The starting design is an 87-residue minibinder whose two helices lie against a bacterial BFN domain-containing protein.

Target sequence: MTNKIEVAVNSIRLEENSDTPIMILSDPLTNKVLPIWIGTIEAVSIAYAQEGVLHERPQTHDLIIDVIESLNAVLKEVSISNIKDKTYYADLILSTINGDISLTARPSDAIALALRSEAPITVNKDVFEANSIDLIGDKAEDIQEFKEFIDNITPDDFL

Starting binder sequence: MTEEEERELEELAVRFDALGEQFDAAIEELHRRLSALMSKGEISREDEEEIRRIRRRLRRAKMYRRQIERYQERIRRILDEYYFSRR

This is the structural model for those sequences.
């Protein structure tokens, strides 16, 4: 029995009354999501990872992945493990030749790395249950989201 | 959900399926390029830089493929709920 819930990045949205980005982490088994306020620069990094925007120069998070790979390590998991004073904390769990190590990171950085490395993203079950909300979807908004994604992506950009 | 929205979702489902297949093909091509470079007897500094560039592209293409899969699942779930509610 695990005390973790595997989640996915559903979307990044802007708070209606400000330009503060909110990262939405969804539980695929329910309609519940965990909203996490993040910084604008971090939101851009996550969006780039999701959109597949290719840069001639590697971004910081791409460089971090390159460093991990160069050391023959693997990012095994990213876990949002705690909340204290409205601040979420994440752990990077790295597999190395000398065993597993854990590093504390901001959720936004952890998620940006997980997306680039295909590492699972988990949330402590108690943290998720205490702080999640029901996502009430408008089908028109869902359809618009799908259209924006598919209309702006082509695999040719990767070749 | 309206009948028009249902039709749009069915059309989007088809488009996402096709896009997924296109990304699968692109990922396979990137793997072939990477394999060709890594199998050379001597790997130049230029080859090492190209290997890193291909790996970054591969990571990003795979991320897009996973997002396509997530959208396919969301669309299917919405459609399944719609069809169940009409019984």
């Amino acid at each position: 029995m695990t005390n973790k819930i595997e989640v996915a990045v559903n979307s990044i949205r802007l708070e209606e009354n400000s330009d503060t980005p909110i990262m939405i982490l969804s539980d695929p088994l329910t309609n519940k999501v965990l909203p996490i306020w993040i910084g604008t620069i971090e939101a851009v990094s996550i969006a780039y990872a999701q959109e597949g925007v290719l840069h001639e120069r590697p971004q910081t998070h791409d460089l971090i992945i390159d460093v991990i790979e160069s050391l023959n390590a693997v990012l095994k998991e990213v876990s949002i493990s705690n909340i204290k004073d409205k601040t979420y904390y994440a752990d990077l769990i790295l597999s190395t030749i000398n065993g597993d190590i854990s590093l504390t990171a901001r959720p936004s950085d952890a998620i940006a790395l997980a997306l680039r490395s295909e590492a699972p993203i988990t949330v402590n079950k108690d943290v998720f249950e205490a702080n999640s909300i029901d996502l009430i979807g408008d089908k028109a908004e869902d359809i618009q989201e799908f259209k924006e994604f598919i209309d702006n992506i082509t695999p040719d950009d990767f070749l | 959900m309206t009948e028009e929205e249902e039709r749009e979702l069915e059309e989007l489902a088809v488009r996402f399926d096709a896009l997924g297949e296109q990304f699968d093909a692109a990922i396979e091509e990137l793997h072939r390029r990477l394999s060709a470079l890594m199998s050379k007897g001597e790997i130049s500094r230029e080859d090492e830089e190209e290997i890193r560039r291909i790996r970054r592209r591969l990571r990003r293409a795979k991320m897009y493929r996973r997002q396509i899969e997530r959208y396919q699942e969301r669309i299917r779930r919405i459609l399944d709920e719609y069809y169940f509610s009409r019984r």

Every structure here, and every verdict on whether binding strengthens, weakens or holds steady, is computed rather than measured.

Residues belong to the binder unless marked as the target's. Helix 1 lays Leu9, Leu12, Phe16 and Phe23 along a hydrophobic stretch of the target that includes Phe146, Phe149, Ile150 and Phe158. Helix 2 shares that stretch through Tyr64, Ile68, Tyr71 and Ile75, while its arginines pair with acidic target residues. Each variant is made from the running best, initially this design, and compared with it.

The first variant combines Gln67Tyr, Ile68Tyr and Ile78Arg, and predicted affinity decreases sharply. Gln67 and Ile68 originally rest on target Phe149, and Ile78 on target Lys139 and Phe146. Two tyrosines may crowd one spot, but the variant cannot be placed reliably, so its contacts are unknown.

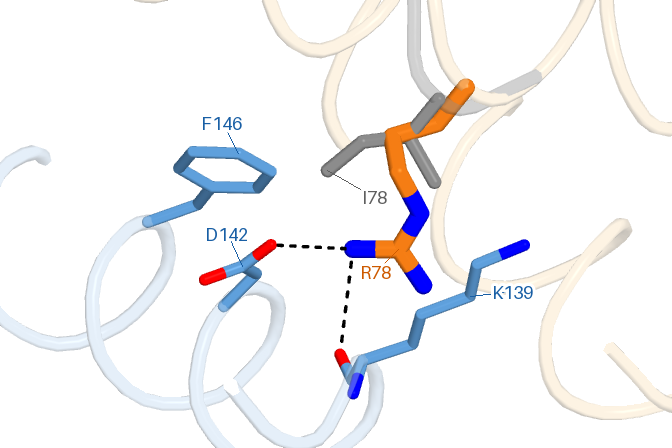
Ile78Arg is shown with the old side chain gray, the new one orange, and target Lys139, Asp142 and Phe146 blue. Throughout, dashed lines are the polar contacts of just the one model drawn; the text follows the consensus of the predictions, so the two can differ.

With Phe23Trp, Arg52Gln, Met63His and Tyr64Leu, predicted affinity increases, and all four are carried forward. Trp23 offers a broader ring to the same target residues, Ile153, Thr154, Pro155 and Phe158, perhaps burying more surface. Gln52 only grazes the target. His63 and Leu64 touch less than their predecessors, and the tyrosine's hydrogen bonds to the target backbone vanish, so contacts alone do not explain the gain.

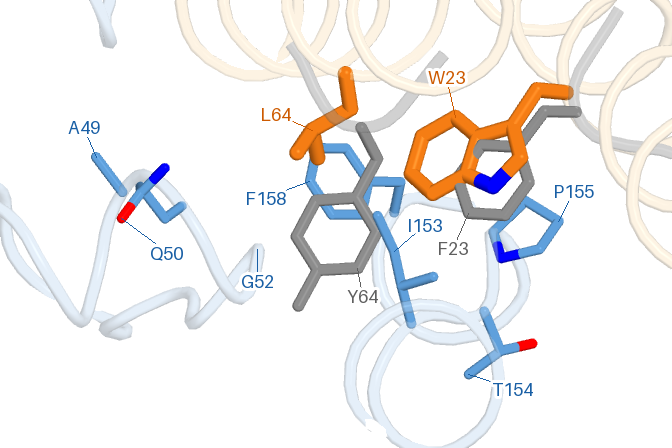
Tyr64Leu and Phe23Trp appear with target Gly52, Ile153, Pro155 and Phe158.

Gln22Glu, Gln67Arg and Ile78Met together increase predicted affinity and become part of the running best. Arg67 stays on target Phe149 and also reaches the backbone of target Gln50 with a hydrogen bond, while His63 gains its own bond to that glutamine. Glu22 remains peripheral, and Met78 keeps the isoleucine's neighbours. The new polar links are a plausible cause, though they are not tested alone.

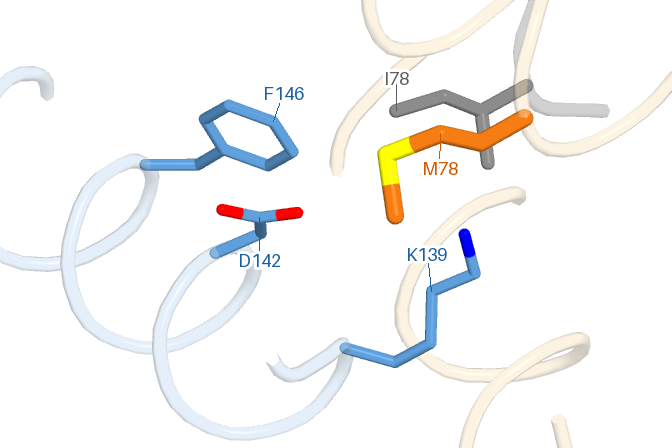
Ile78Met is drawn beside target Lys139, Asp142 and Phe146.

Pairing Phe16Tyr with Arg60Gly increases predicted affinity, and both are kept. Tyr16 preserves the ring's hydrophobic contacts and adds a hydrogen bond to the backbone of target Phe146. Gly60 gives up backbone hydrogen bonds and a salt bridge to target Asp62, but also removes a positive charge beside target Arg116. Relief of that repulsion, the new hydroxyl, or both may outweigh the losses.

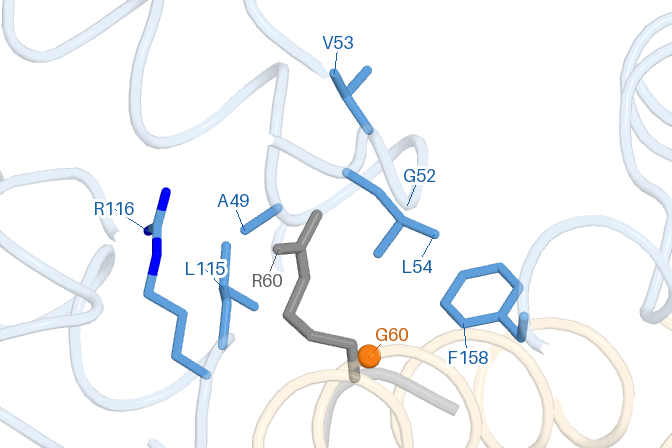
Arg60Gly is shown among target Val53, Leu54, Arg116 and Phe158.

Glu5Gln, Trp23Phe, His63Phe and Arg67Gln bring a large decrease in predicted affinity. Positions 5 and 23 keep their partners, but neither Phe63 nor Gln67 hydrogen-bonds to target Gln50. Phe63 still touches it, suggesting that covering a polar group is a poor substitute for bonding to it.

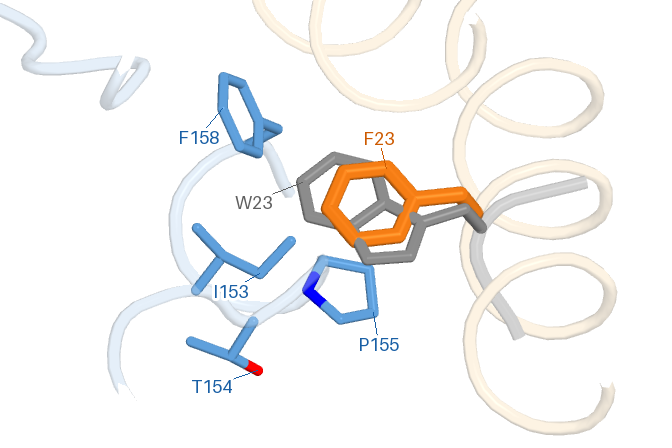
Trp23Phe appears with target Ile153, Thr154, Pro155 and Phe158.

When Gly60Leu, Ala61Phe, Leu64Asn and Arg67Leu are combined, predicted affinity decreases steeply. No trustworthy complex emerges, so only the old contacts offer clues. Larger side chains at 60 and 61 may crowd target Phe158, Asn64 puts a polar group where leucine met aromatic rings, and Leu67 cannot make the arginine's hydrogen bond.

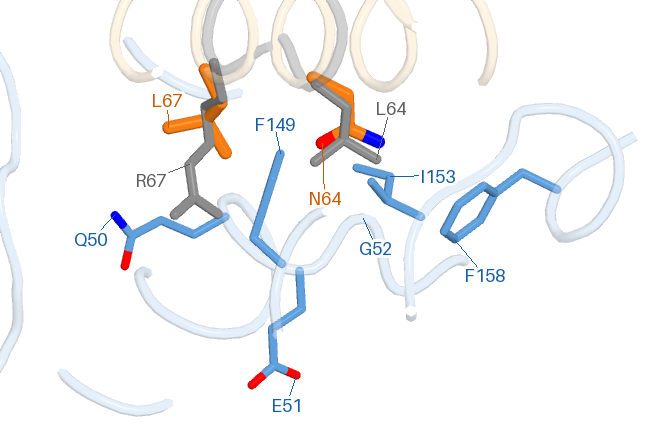
Leu64Asn and Arg67Leu are drawn with target Gln50, Gly52, Phe149 and Phe158.

Arg67Gln and Met78Ile restore two starting residues, and predicted affinity decreases. Gln67 retains target Phe149, but both it and His63 lose hold of target Gln50, as though the arginine helps position the histidine. Ile78 also loses the methionine's contact with target Asp142, so either replacement could contribute.

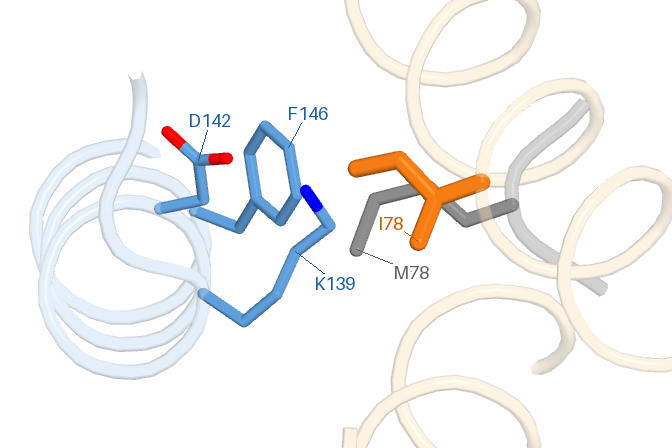
Met78Ile is shown near target Lys139, Asp142 and Phe146.

For Arg55Met, Arg66Ile, Arg70Leu and Met78Arg, predicted affinity decreases greatly. The binder shifts, with Ile66 and Leu70 finding new hydrophobic partners around target Pro35. Arg78 gains a salt bridge to target Asp142, but Arg56 loses its bridge to target Asp66, and Arg57 leaves target Leu54. The new contacts apparently fail to repay the disturbance.

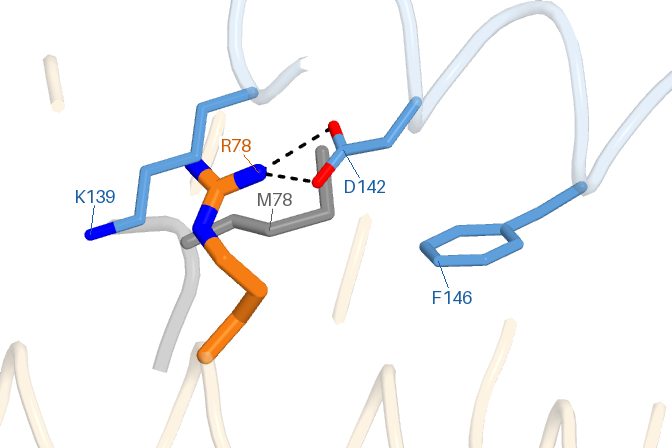
Met78Arg appears alongside target Lys139, Asp142 and Phe146.

The pair Tyr16Thr and Met78Lys strongly decreases predicted affinity. Small, branched Thr16 still touches target Phe146 but loses the hydrogen bond and no longer reaches target Phe149 or Ile150. Lys78 only brushes the methionine's site, and Glu8 loses its salt bridge to target Lys147. Removing the ring probably leaves a gap in the hydrophobic centre.

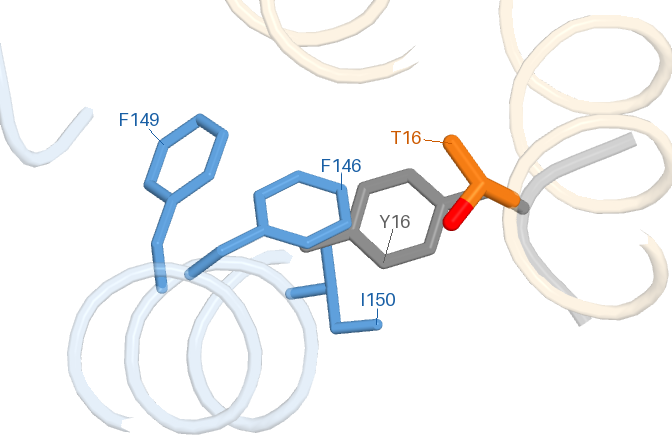
Tyr16Thr is drawn with target Phe146, Phe149 and Ile150.

After Leu9Phe, Arg57Gln and Arg59Trp, predicted affinity decreases by a wide margin. In the running best, Leu9 fits against target Ile143 and Phe146, Arg57 bonds to the backbone of target Asp157 and Phe158, and Arg59 bridges target Asp66 and Glu69. Tryptophan cannot replace those charge pairs, although without a dependable pose the cause stays uncertain.

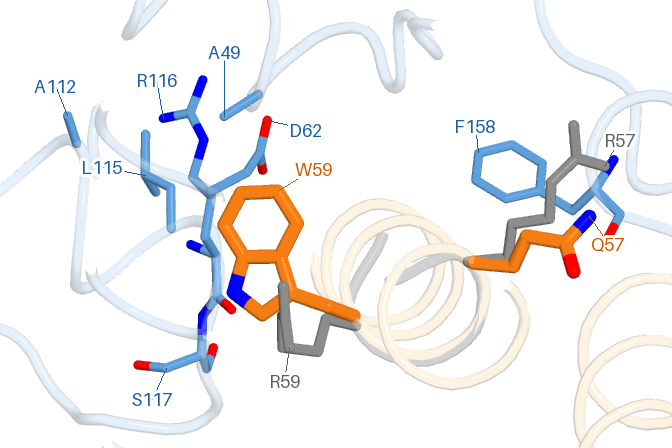
Arg59Trp and Arg57Gln, overlaid on the earlier design's pose, are shown with target Asp62, Arg116 and Phe158.

Glu5Leu, Leu19Ala, Arg70Leu and Tyr71Asp leave predicted affinity about unchanged, and none is kept. Asp71 loses the tyrosine's contacts with target Glu145 and Phe149, Ala19 loses target Ile153, and Leu70 loosens from target Ala8. Leu5 adds target Ala140. Gains may offset losses here, or the lost contacts may matter little.

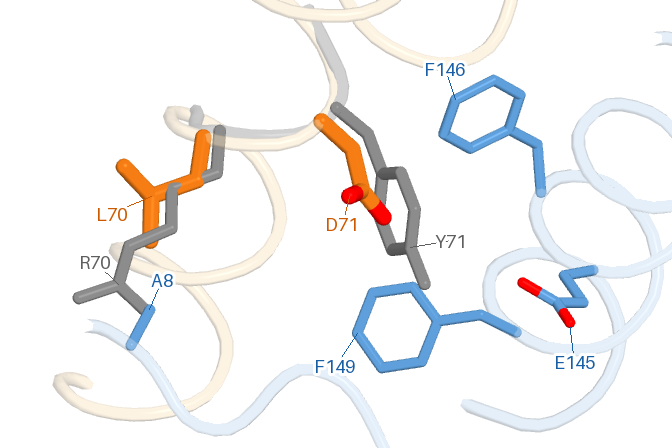
Tyr71Asp and Arg70Leu appear with target Ala8, Glu145, Phe146 and Phe149.

In the variant carrying Arg53Glu, His63Ala, Tyr71Phe and Arg86Gln, predicted affinity decreases. Positions 53 and 86 make no lasting contact before or after, though the binder becomes less positive. Phe71 keeps the ring contacts without the hydrogen bond to target Glu145. Ala63 loses target Gln50 and hardly reaches target Leu115, making it a reasonable suspect.

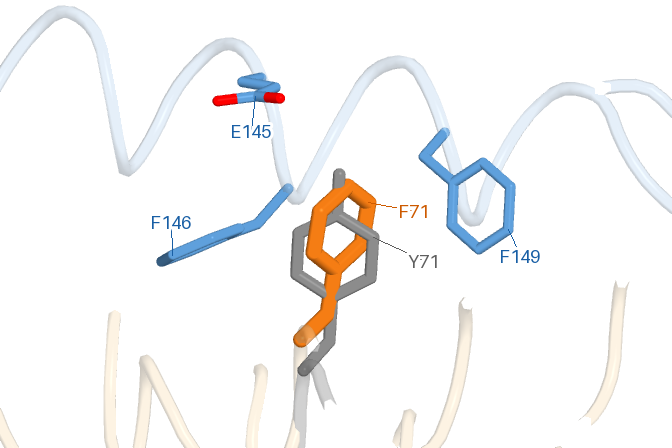
Tyr71Phe is shown beside target Glu145, Phe146 and Phe149.

Introducing Glu29Asp, Arg55Lys, Gly60Gln and Arg67His decreases predicted affinity. The first two preserve charge and contacts, and Gln60 sits more fully against target Phe158 than glycine does. The shorter His67, however, keeps target Phe149 without reaching target Gln50, which again points to the value of that link.

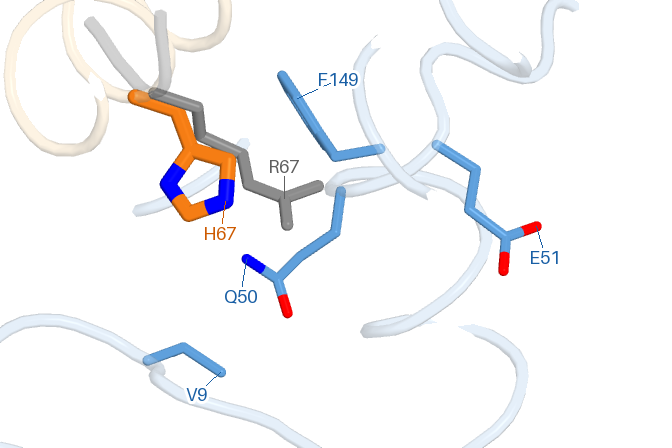
Arg67His is drawn with target Val9, Gln50, Glu51 and Phe149.

Glu5Leu, Arg67Leu and Arg70Lys produce a steep decrease in predicted affinity. Leu5 stays on target Ile143, while Lys70 lets go of target Ala8. Leu67 touches both of the arginine's partners, yet the hydrogen bonds from positions 63 and 67 to target Gln50 disappear, as does the salt bridge from Lys62 to target Glu118. Nonpolar contact seems insufficient here.

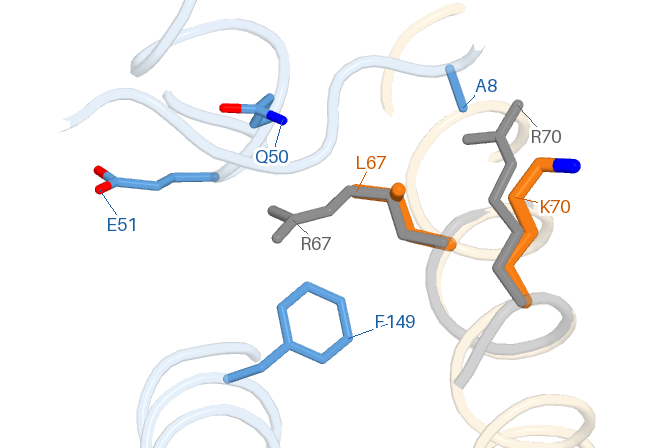
Arg67Leu and Arg70Lys appear with target Ala8, Gln50 and Phe149.

With Arg33Val, Arg56Leu, Lys62Glu and Arg70Asn, predicted affinity decreases sharply. Leu56 loses the arginine's contact with target Pro58 and its salt bridge to target Asp66. Glu62 turns attraction to target Glu118 into a meeting of like charges. Positions 33 and 70 also withdraw, but the spoiled charge pairing seems the likelier cause.

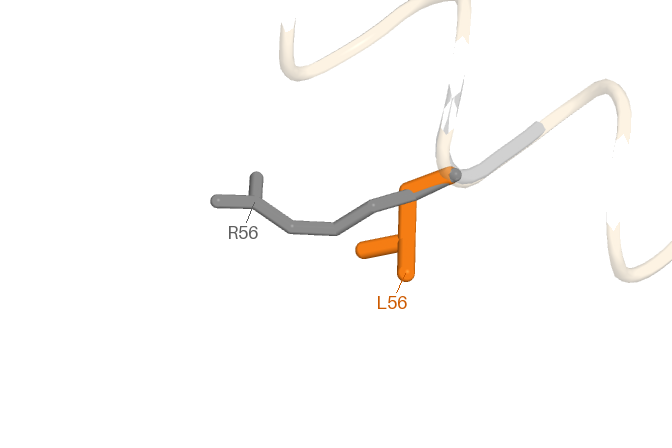
Arg56Leu is shown with the old binder overlaid on the new pose and no target residue near enough to draw.

Leu19Ala with Tyr71Phe increases predicted affinity, and both enter the running best. Ala19 keeps target Ile150 and gives up target Ile153, which Leu64 now touches. Phe71 retains the ring contacts while losing the hydrogen bond to target Glu145. These contacts do not clearly explain the gain. Each replacement appeared earlier in a discarded variant, a reminder that a group's outcome cannot be assigned to each member.

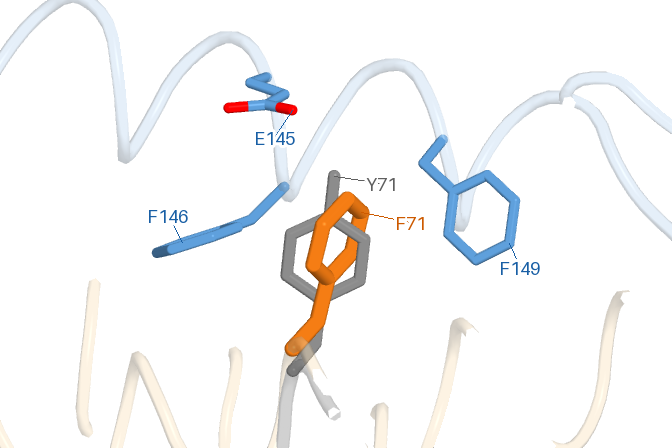
Tyr71Phe is drawn against target Glu145, Phe146 and Phe149.

This variant is the overall best, with predicted affinity far above that of the start. It carries Phe16Tyr, Leu19Ala, Gln22Glu, Phe23Trp, Arg52Gln, Arg60Gly, Met63His, Tyr64Leu, Gln67Arg, Tyr71Phe and Ile78Met.

Final binder sequence: MTEEEERELEELAVRYDAAGEEWDAAIEELHRRLSALMSKGEISREDEEEIQRIRRRLRGAKHLRRRIERFQERIRRMLDEYYFSRR

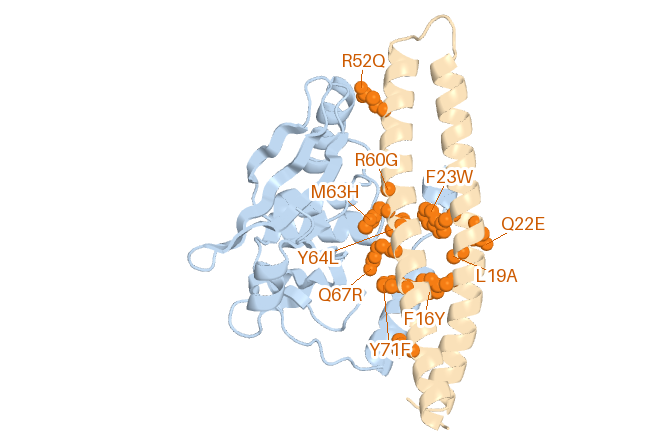
The whole final complex shows the target in pale blue and the binder in pale orange, with side chains that differ from the start as orange spheres.

The predictions favor a binder that covers the target's hydrophobic stretch from Phe146 to Phe158, with aromatic rings at 16 and 23 supported by nonpolar side chains such as Leu9, Leu64, Ile68, Phe71 and Met78. Beside that core, they favor His63 and Arg67 hydrogen-bonding to target Gln50, and positive residues at 56, 59 and 62 facing target Asp66, Glu69 and Glu118. Small residues suffice at 19 and 60.

Because replacements always came in groups, these preferences are inferences. The most consistent warning is against replacing Arg67, since every variant that does so has lower predicted affinity. The predictions also argue against shrinking residue 16 or 63, placing a positive charge at 78, setting an acid opposite target Glu118, and trading the salt-bridging arginines of helix 2 for hydrophobic side chains.